The surface this nanobody covers on the tail completion protein gp17 of Pigmentiphaga litoralis is mostly helical, with a short loop at one edge. It combines an aromatic ring and several aliphatic side chains with a few charged ones. Every structure and binding outcome described here is a computed prediction, not a measurement.

Target sequence: MTIEKDILTTLTAGLGAFVGDRVFVDGAPAGTQTPYVVFTQVGGATFGFLESKAPDKKNGRFQVNAWADTRLAVAPIGRLIEDVLVESPALRATVLTGVSSANNDGVDLHGTQQDFSIWFAS

Starting nanobody sequence: QVQLVESGGGLVQPGGSLRLSCVDSRSSSDPSVTNWYRQAPGKERELVAALSHRGLTNYADSVKGRFTISRDNAKNTVYLQMRDLKPEDTAVYYCNLILLGSSGGSPWGQGTQVTVSS

Computed backbone of the complex, before any changes:
Amino acid sequence: MTIEKDILTTLTAGLGAFVGDRVFVDGAPAGTQTPYVVFTQVGGATFGFLESKAPDKKNGRFQVNAWADTRLAVAPIGRLIEDVLVESPALRATVLTGVSSANNDGVDLHGTQQDFSIWFAS
Amino acid sequence: QVQLVESGGGLVQPGGSLRLSCVDSRSSSDPSVTNWYRQAPGKERELVAALSHRGLTNYADSVKGRFTISRDNAKNTVYLQMRDLKPEDTAVYYCNLILLGSSGGSPWGQGTQVTVSS
Repeated sequence: MTIEKDILTTLTAGLGAFVGDRVFVDGAPAGTQTPYVVFTQVGGATFGFLESKAPDKKNGRFQVNAWADTRLAVAPIGRLIEDVLVESPALRATVLTGVSSANNDGVDLHGTQQDFSIWFAS
Repeated sequence: QVQLVESGGGLVQPGGSLRLSCVDSRSSSDPSVTNWYRQAPGKERELVAALSHRGLTNYADSVKGRFTISRDNAKNTVYLQMRDLKPEDTAVYYCNLILLGSSGGSPWGQGTQVTVSS
């Protein structure tokens, strides 16, 4: 079991009625229909653990993006992502940033971005 | 314990209207999505409409413009107002609650039958 699978499962369960199965780790395939969600670990691993016995839990920083055709379509999805992650007792997610706008310079998409602290078992 | 009860189904002629009700007896105000699904005989269950606790809605393409999902907070009831009904809308309709943060949906109830017949 990986933390990415747990996050994927949790987001898909909560957002499925709005984004279907379109929740991706690290990147969405080219041509993915909007709306969709992408998340990536951008930091957060504890430094001592490579050389010693690690704690039962690890912390990671995860950046979550939603993408849609318009600002009005994407904004409520971004708010729902926060609710899904914060309400998960298994993930123990904490908000690290407010929801912000994101742009995809290569395409006409509107995005949200938010970073979370998420705890997981090693 | 969450328990959802569907009602309001029946027999109606093409072009008619029905309003389905989904009563949620839980006392929690937890963030959630309430869905209406339908299943015709021999077909997979399909999403018809969804309403989040924040008021975000979504509809299947086949029902857009004809169906409206709404909530009455005083009655803890989510409605599916169906207008301009067609024979292909014939199905058992189910409501379902997804608590945000969970990894799965709530159990399915028995549903309510909608039959559109000339």

Residues are numbered sequentially along each chain, without an antibody numbering scheme. At the start, the binder's CDR2 lies against the target's Phe18 and reaches Pro76, Arg79 and Asp83, while CDR3 meets Gly14, Leu80 and Val84. The starting design is the first to count as the best design so far.

## A mutation in each CDR

How does P31N/S52T/L100A compare with the start? It scores far below, and has no reliable predicted pose. In the starting design, the binder's Pro31 touches the target's Glu87, Ser52 meets Phe18 and Leu80, and Leu100 covers Gly14, Leu80 and Val84. Alanine would cover much less, but the three effects cannot be separated.

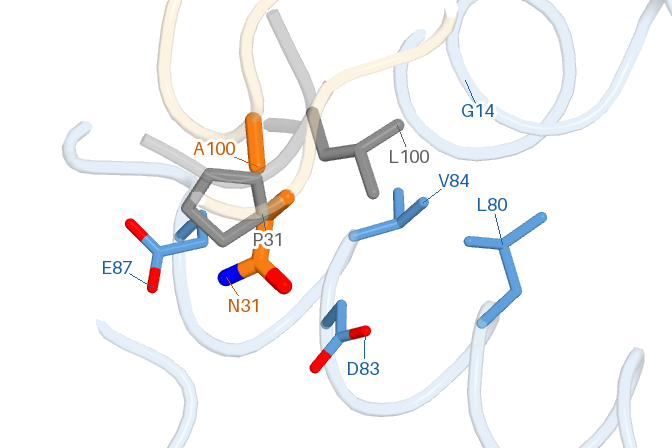
L100A and P31N overlaid on the earlier pose near the target's Leu80, Val84 and Glu87, with old side chains gray, new ones orange and target residues blue. The close-ups each come from a single predicted structure, whose polar contacts are dashed; the discussion ignores those that don't recur across predictions.

## Along CDR2

What does R54P/L56F/N58D do? The variant scores far below the start, with its placement uncertain. Proline cannot make the binder's Arg54 salt bridge to the target's Asp83, and aspartate lacks the amide with which Asn58 hydrogen-bonds to the target's Ala17 backbone. Phenylalanine also adds bulk where Leu56 meets the target's Phe18 and Pro76. Any of these could contribute.

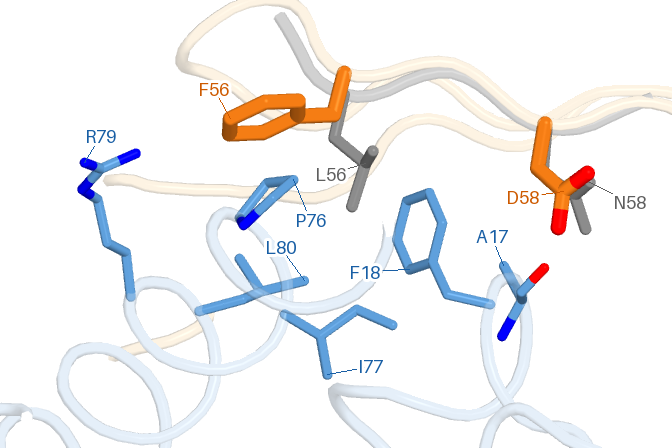
L56F and N58D overlaid on the earlier pose, near the target's Ala17, Phe18 and Pro76.

## Glutamate at position 100

What happens with L100E alone? It scores far below the start, and no dependable complex emerges. The binder's leucine lies on the target's nonpolar Gly14, Leu80 and Val84. A carboxylate there would probably lose water without gaining a partner, close to the acidic Asp83 and Glu87.

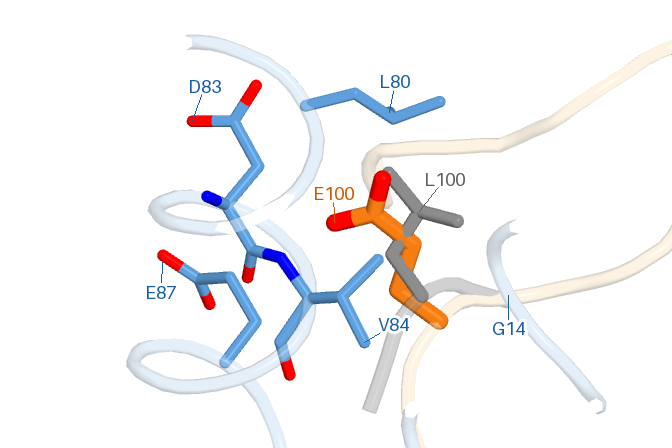
L100E beside the target's Gly14, Leu80, Asp83, Val84 and Glu87.

## Positions 58, 100 and 104

How does N58Q/L100T/G104M fare? It scores far below the start and cannot be placed with confidence. Glutamine lengthens the binder side chain that bonds to the target's Ala17, while threonine offers Leu80 and Val84 less nonpolar surface than leucine does. The binder's Gly104 has no lasting contact to lose. No single cause is isolated.

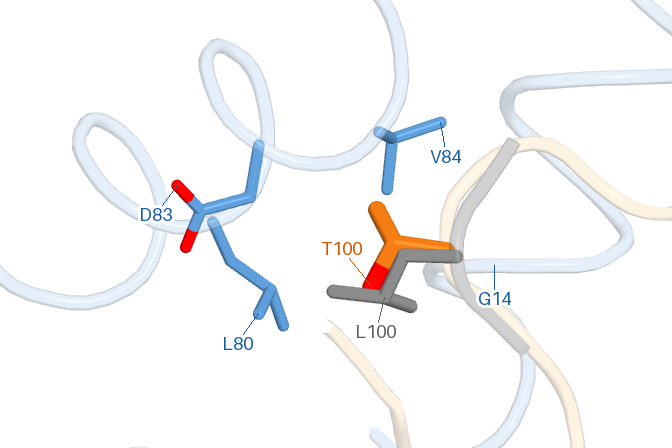
L100T overlaid on the earlier pose, facing the target's Gly14, Leu80 and Val84.

## Positions 52, 58 and 103

Where does S52W/N58V/S103M land? It scores far below the start, without a trustworthy pose. Tryptophan may not fit where the binder's Ser52 meets the target's Phe18 and Leu80, and valine cannot make the side-chain hydrogen bond to Ala17. The binder's Ser103 only grazes the target's Ala13, so the CDR2 mutations are likelier suspects.

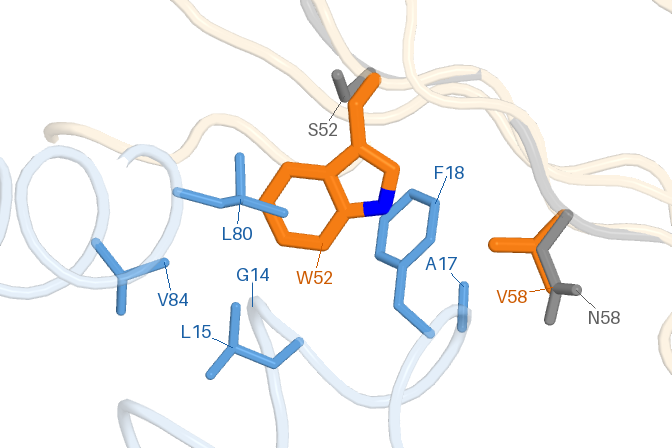
S52W and N58V overlaid on the earlier pose, near the target's Ala17, Phe18 and Leu80.

## Asparagine at position 50

What is the effect of A50N? This single mutation scores far below the start and leaves the binding arrangement unresolved. The methyl group of the binder's Ala50 rests against the target's Phe18, and a larger, polar amide probably fits poorly beside that ring.

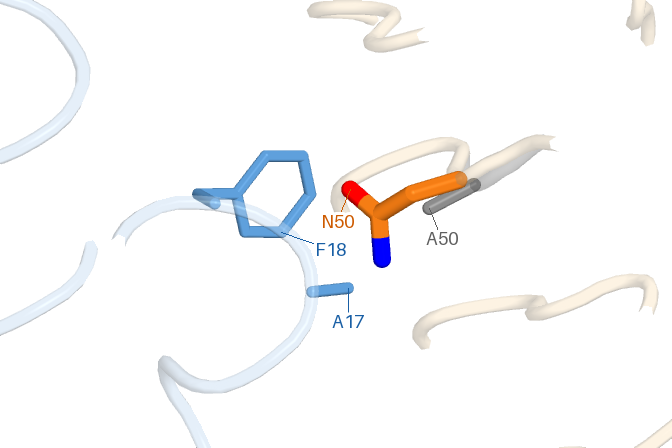
A50N overlaid on the earlier pose, beside the target's Ala17 and Phe18.

## Along CDR3

How does I98V/G101E/S103M compare? It scores below the start. The binder's Met103 gains contact with the target's Ala13, but Val98 loses isoleucine's faint touch there, and Leu100 leaves the target's Gly14. Where Gly101 merely skims the surface, glutamate puts a negative charge near the target's Glu87. Repulsion is a plausible cause, though it is not isolated.

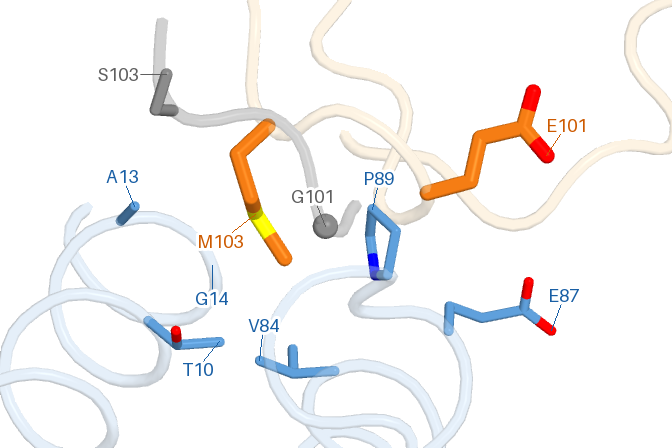
G101E and S103M near the target's Ala13 and Glu87, with the old binder overlaid on the new pose.

## Positions 31, 35 and 56

What comes of P31S/N35Y/L56I? The variant scores far below the start, and its pose is undetermined. Serine removes the rigid binder proline that touches the target's Glu87, and tyrosine enlarges a residue that just brushes Ala17. Isoleucine shifts the side-chain branch beside the target's Phe18 and Pro76. Which matters most is unknown.

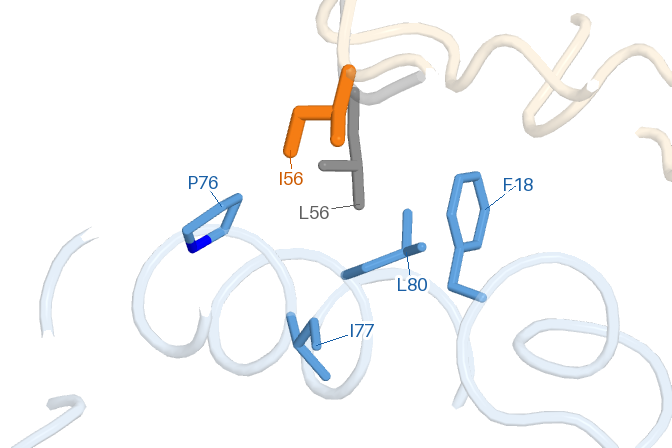
L56I overlaid on the earlier pose, near the target's Phe18, Pro76 and Ile77.

## Arginine at position 101

What does G101R do alone? It scores above the start and becomes the best design so far. The binder's glycine makes only glancing contacts, whereas arginine lies along the target's Glu87 and forms a salt bridge with it, which likely explains the gain. Elsewhere, the binder's Arg54 settles against the target's Asp83, and Leu100 loses contact with Gly14.

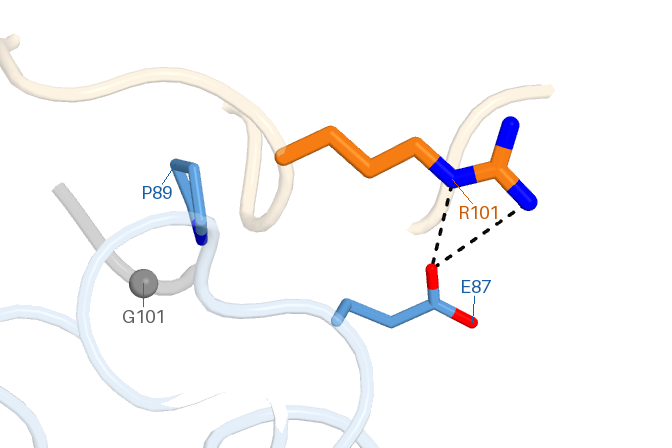
G101R beside the target's Glu87 and Pro89, with the old binder overlaid on the new pose.

## Glycine at position 50

With Arg101 carried forward, how does A50G fare? It scores about level with the best design so far and is not kept. The binder's contact with the target's Phe18 fades to a light touch on Phe18 and Ala17. Together with A50N, this suggests that staying small matters more here than the methyl contact itself.

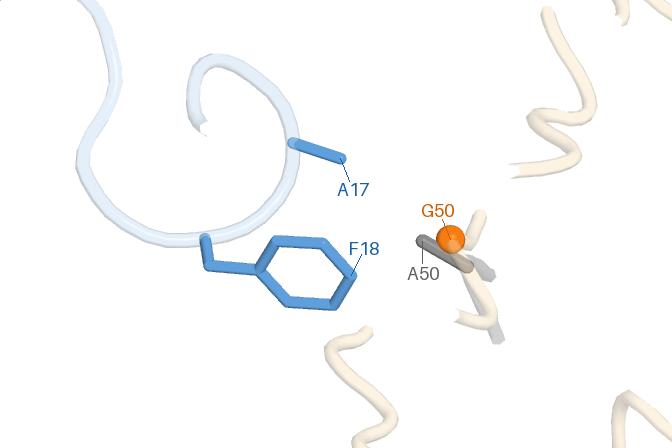
A50G next to the target's Ala17 and Phe18.

## Serine at position 57

What follows from T57S? It scores below the best design so far. Threonine and serine at this binder position both just graze the target's Phe18, so the contacts do not explain the drop.

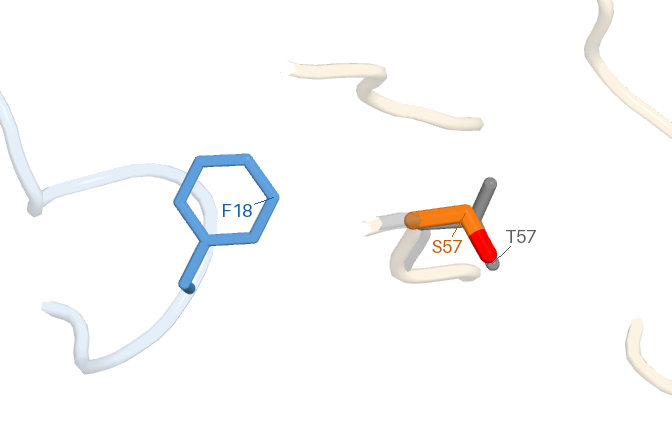
T57S near the target's Phe18.

## Leucine at position 33

How does V33L in CDR1 compare? It scores far below the best design so far. Leucine keeps valine's contact with the target's Phe18 and also reaches Leu80. However, the binder's Pro31 loses the target's Glu87, and Leu100 loses Val84. The longer side chain seems to gain one contact by displacing its neighbours.

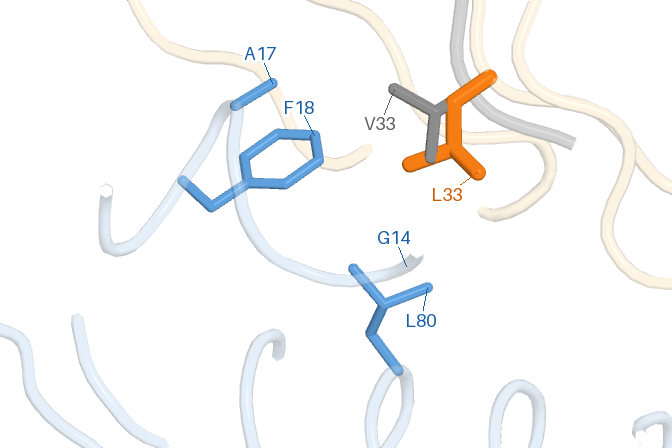
V33L near the target's Phe18 and Leu80.

## Aspartate at position 56

Where does L56D land? It scores above the best design so far and takes its place. The binder's leucine touches the target's Phe18, Pro76 and Ile77. Aspartate keeps only Pro76 but adds a salt bridge to Arg79, which apparently outweighs the lost packing. Meanwhile, the binder's Val33 shifts from the target's Phe18 to Leu80, and Arg54 loses its close packing with Asp83.

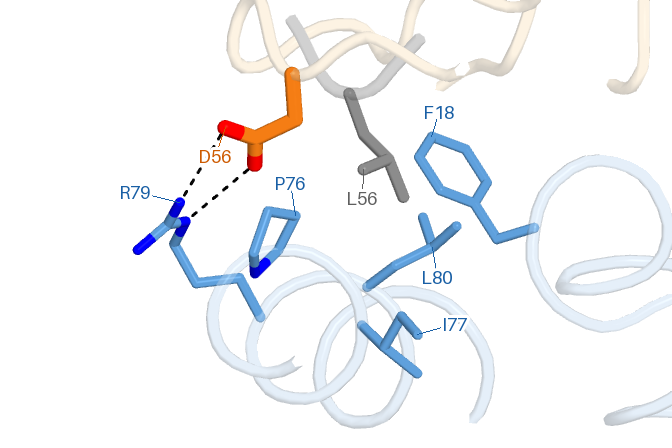
L56D among the target's Phe18, Pro76, Ile77 and Arg79.

## Histidine at position 52

With Asp56 and Arg101 in place, what does S52H do? It scores far below the best design so far and yields no convincing pose. The binder's Ser52 has no stable target contact in this background, so a lost contact is an unlikely cause. More probably, a ring crowds the space beside the target's Phe18 and Leu80.

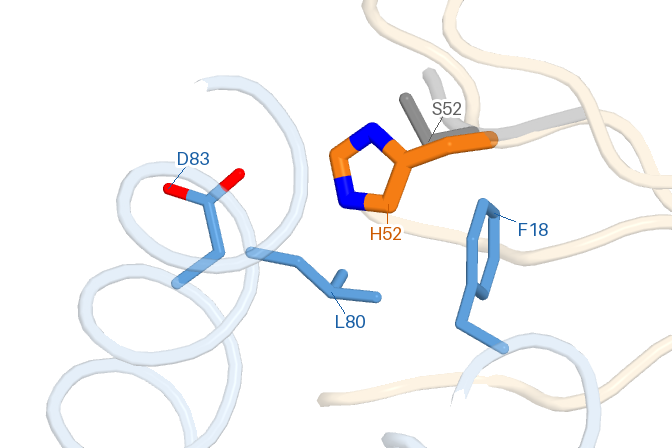
S52H near the target's Phe18, Leu80 and Asp83.

## Positions 58, 100 and 102

How does N58I/L100V/S102T perform? It scores far below the best design so far, with no reliable docking. Isoleucine removes the binder amide that bonds to the target's Ala17. Valine shortens the side chain now lying on the target's Asp83 and Val84, while Ser102 only skims Pro89. The first two mutations look costly, but their effects are mixed together.

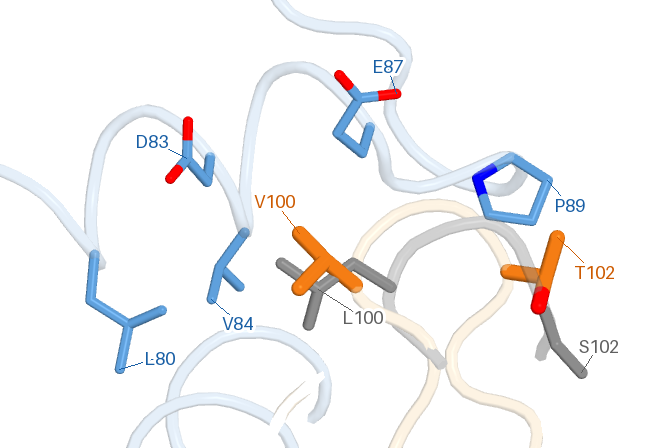
L100V and S102T overlaid on the earlier pose, near the target's Asp83, Val84 and Pro89.

## Serine at position 101

What is the result of R101S? It scores below the best design so far. The binder gives up both packing and a salt bridge with the target's Glu87, leaving serine in faint contact with Glu87 and Pro89. This supports the inference that arginine helps by engaging that acidic side chain.

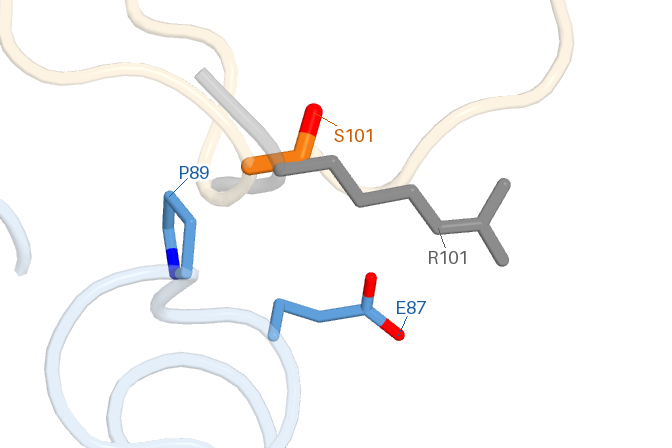
R101S beside the target's Glu87 and Pro89.

## Positions 52, 101 and 103

What about S52D/R101K/S103F? The variant scores far below the best design so far, and its position on the target is unclear. Aspartate brings charge near the target's nonpolar Phe18 and Leu80, and phenylalanine adds bulk where the binder's Ser103 brushes Pro89. Lysine keeps a positive charge for the target's Glu87, so this result cannot show whether it could replace arginine.

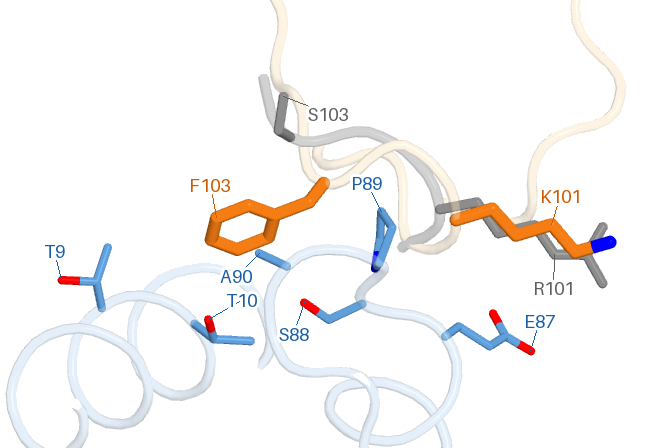
S103F and R101K near the target's Glu87, Ser88 and Pro89.

## Positions 56, 98 and 100

How does D56L/I98V/L100F compare? It scores above the best design so far, and all three mutations carry forward. The binder's Phe100 spans the target's Gly14, Leu80, Asp83, Val84 and Glu87, where leucine reaches only Asp83 and Val84. Restoring Leu56 trades the bridge to the target's Arg79 for contact with Phe18 and Ile77, and Val98 stays marginal near Ala13.

The binder's Val33 returns from the target's Leu80 to Phe18, and Ser52 again touches both. The broad aromatic contact is a plausible source of the gain, but no variant tests it alone.

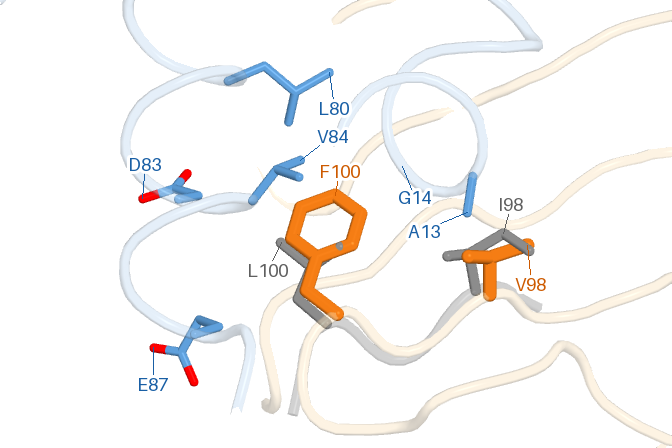
L100F and I98V near the target's Ala13, Gly14, Leu80, Asp83, Val84 and Glu87.

## Positions 33, 52 and 101

What does V33W/S52M/R101V do? It scores far below the best design so far, and no well-defined complex is predicted. Two compact binder residues touching the target's Phe18 grow larger, while valine replaces the arginine lying against Glu87. Crowding would agree with V33L and S52H, though the mutations are not separated here.

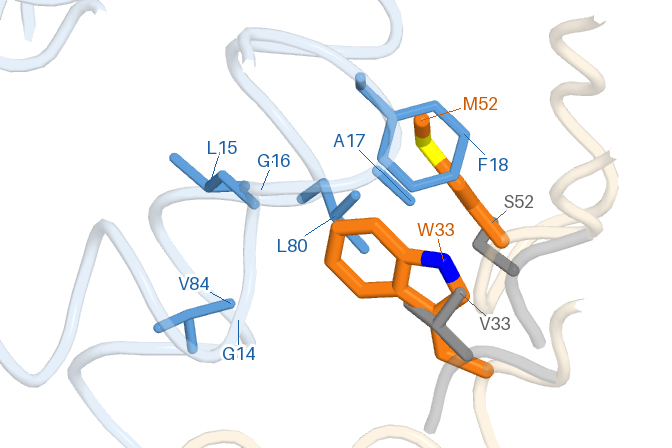
V33W and S52M overlaid on the earlier pose, around the target's Phe18 and Leu80.

## What the predictions favor

The best design overall differs from the start by I98V/L100F/G101R. It scores far above the start, and its interface is predicted with confidence.

Final sequence: QVQLVESGGGLVQPGGSLRLSCVDSRSSSDPSVTNWYRQAPGKERELVAALSHRGLTNYADSVKGRFTISRDNAKNTVYLQMRDLKPEDTAVYYCNLVLFRSSGGSPWGQGTQVTVSS

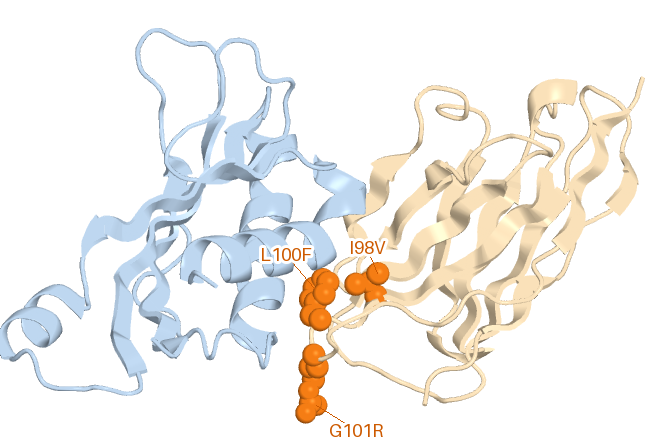
The whole final complex, with the target pale blue, the binder pale orange and side chains that differ from the start as orange spheres.

Around the target's Phe18, the predictions favor compact binder residues: valine at 33, alanine or glycine at 50, and serine at 52. Enlarging any one of these lowers the score sharply. They also favor keeping the binder's Asn58 bonded to the target's Ala17 backbone, and His53 and Arg54 paired with Asp83, although none of these three is mutated alone.

Binder position 100 appears to need a large hydrophobic side chain over the target's Leu80 and Val84, with phenylalanine giving the widest coverage. Position 101 favors arginine against the target's Glu87, though the final model shows packing there without a clear salt bridge. Position 56 can use leucine against the target's Phe18, Pro76 and Ile77, or aspartate paired with Arg79. Aspartate leads in the direct comparison but is untested alongside Phe100.

The predictions argue against extra bulk around the target's Phe18, shortening the binder's Thr57 to serine, and placing an acid at position 100 or, less certainly, at 101.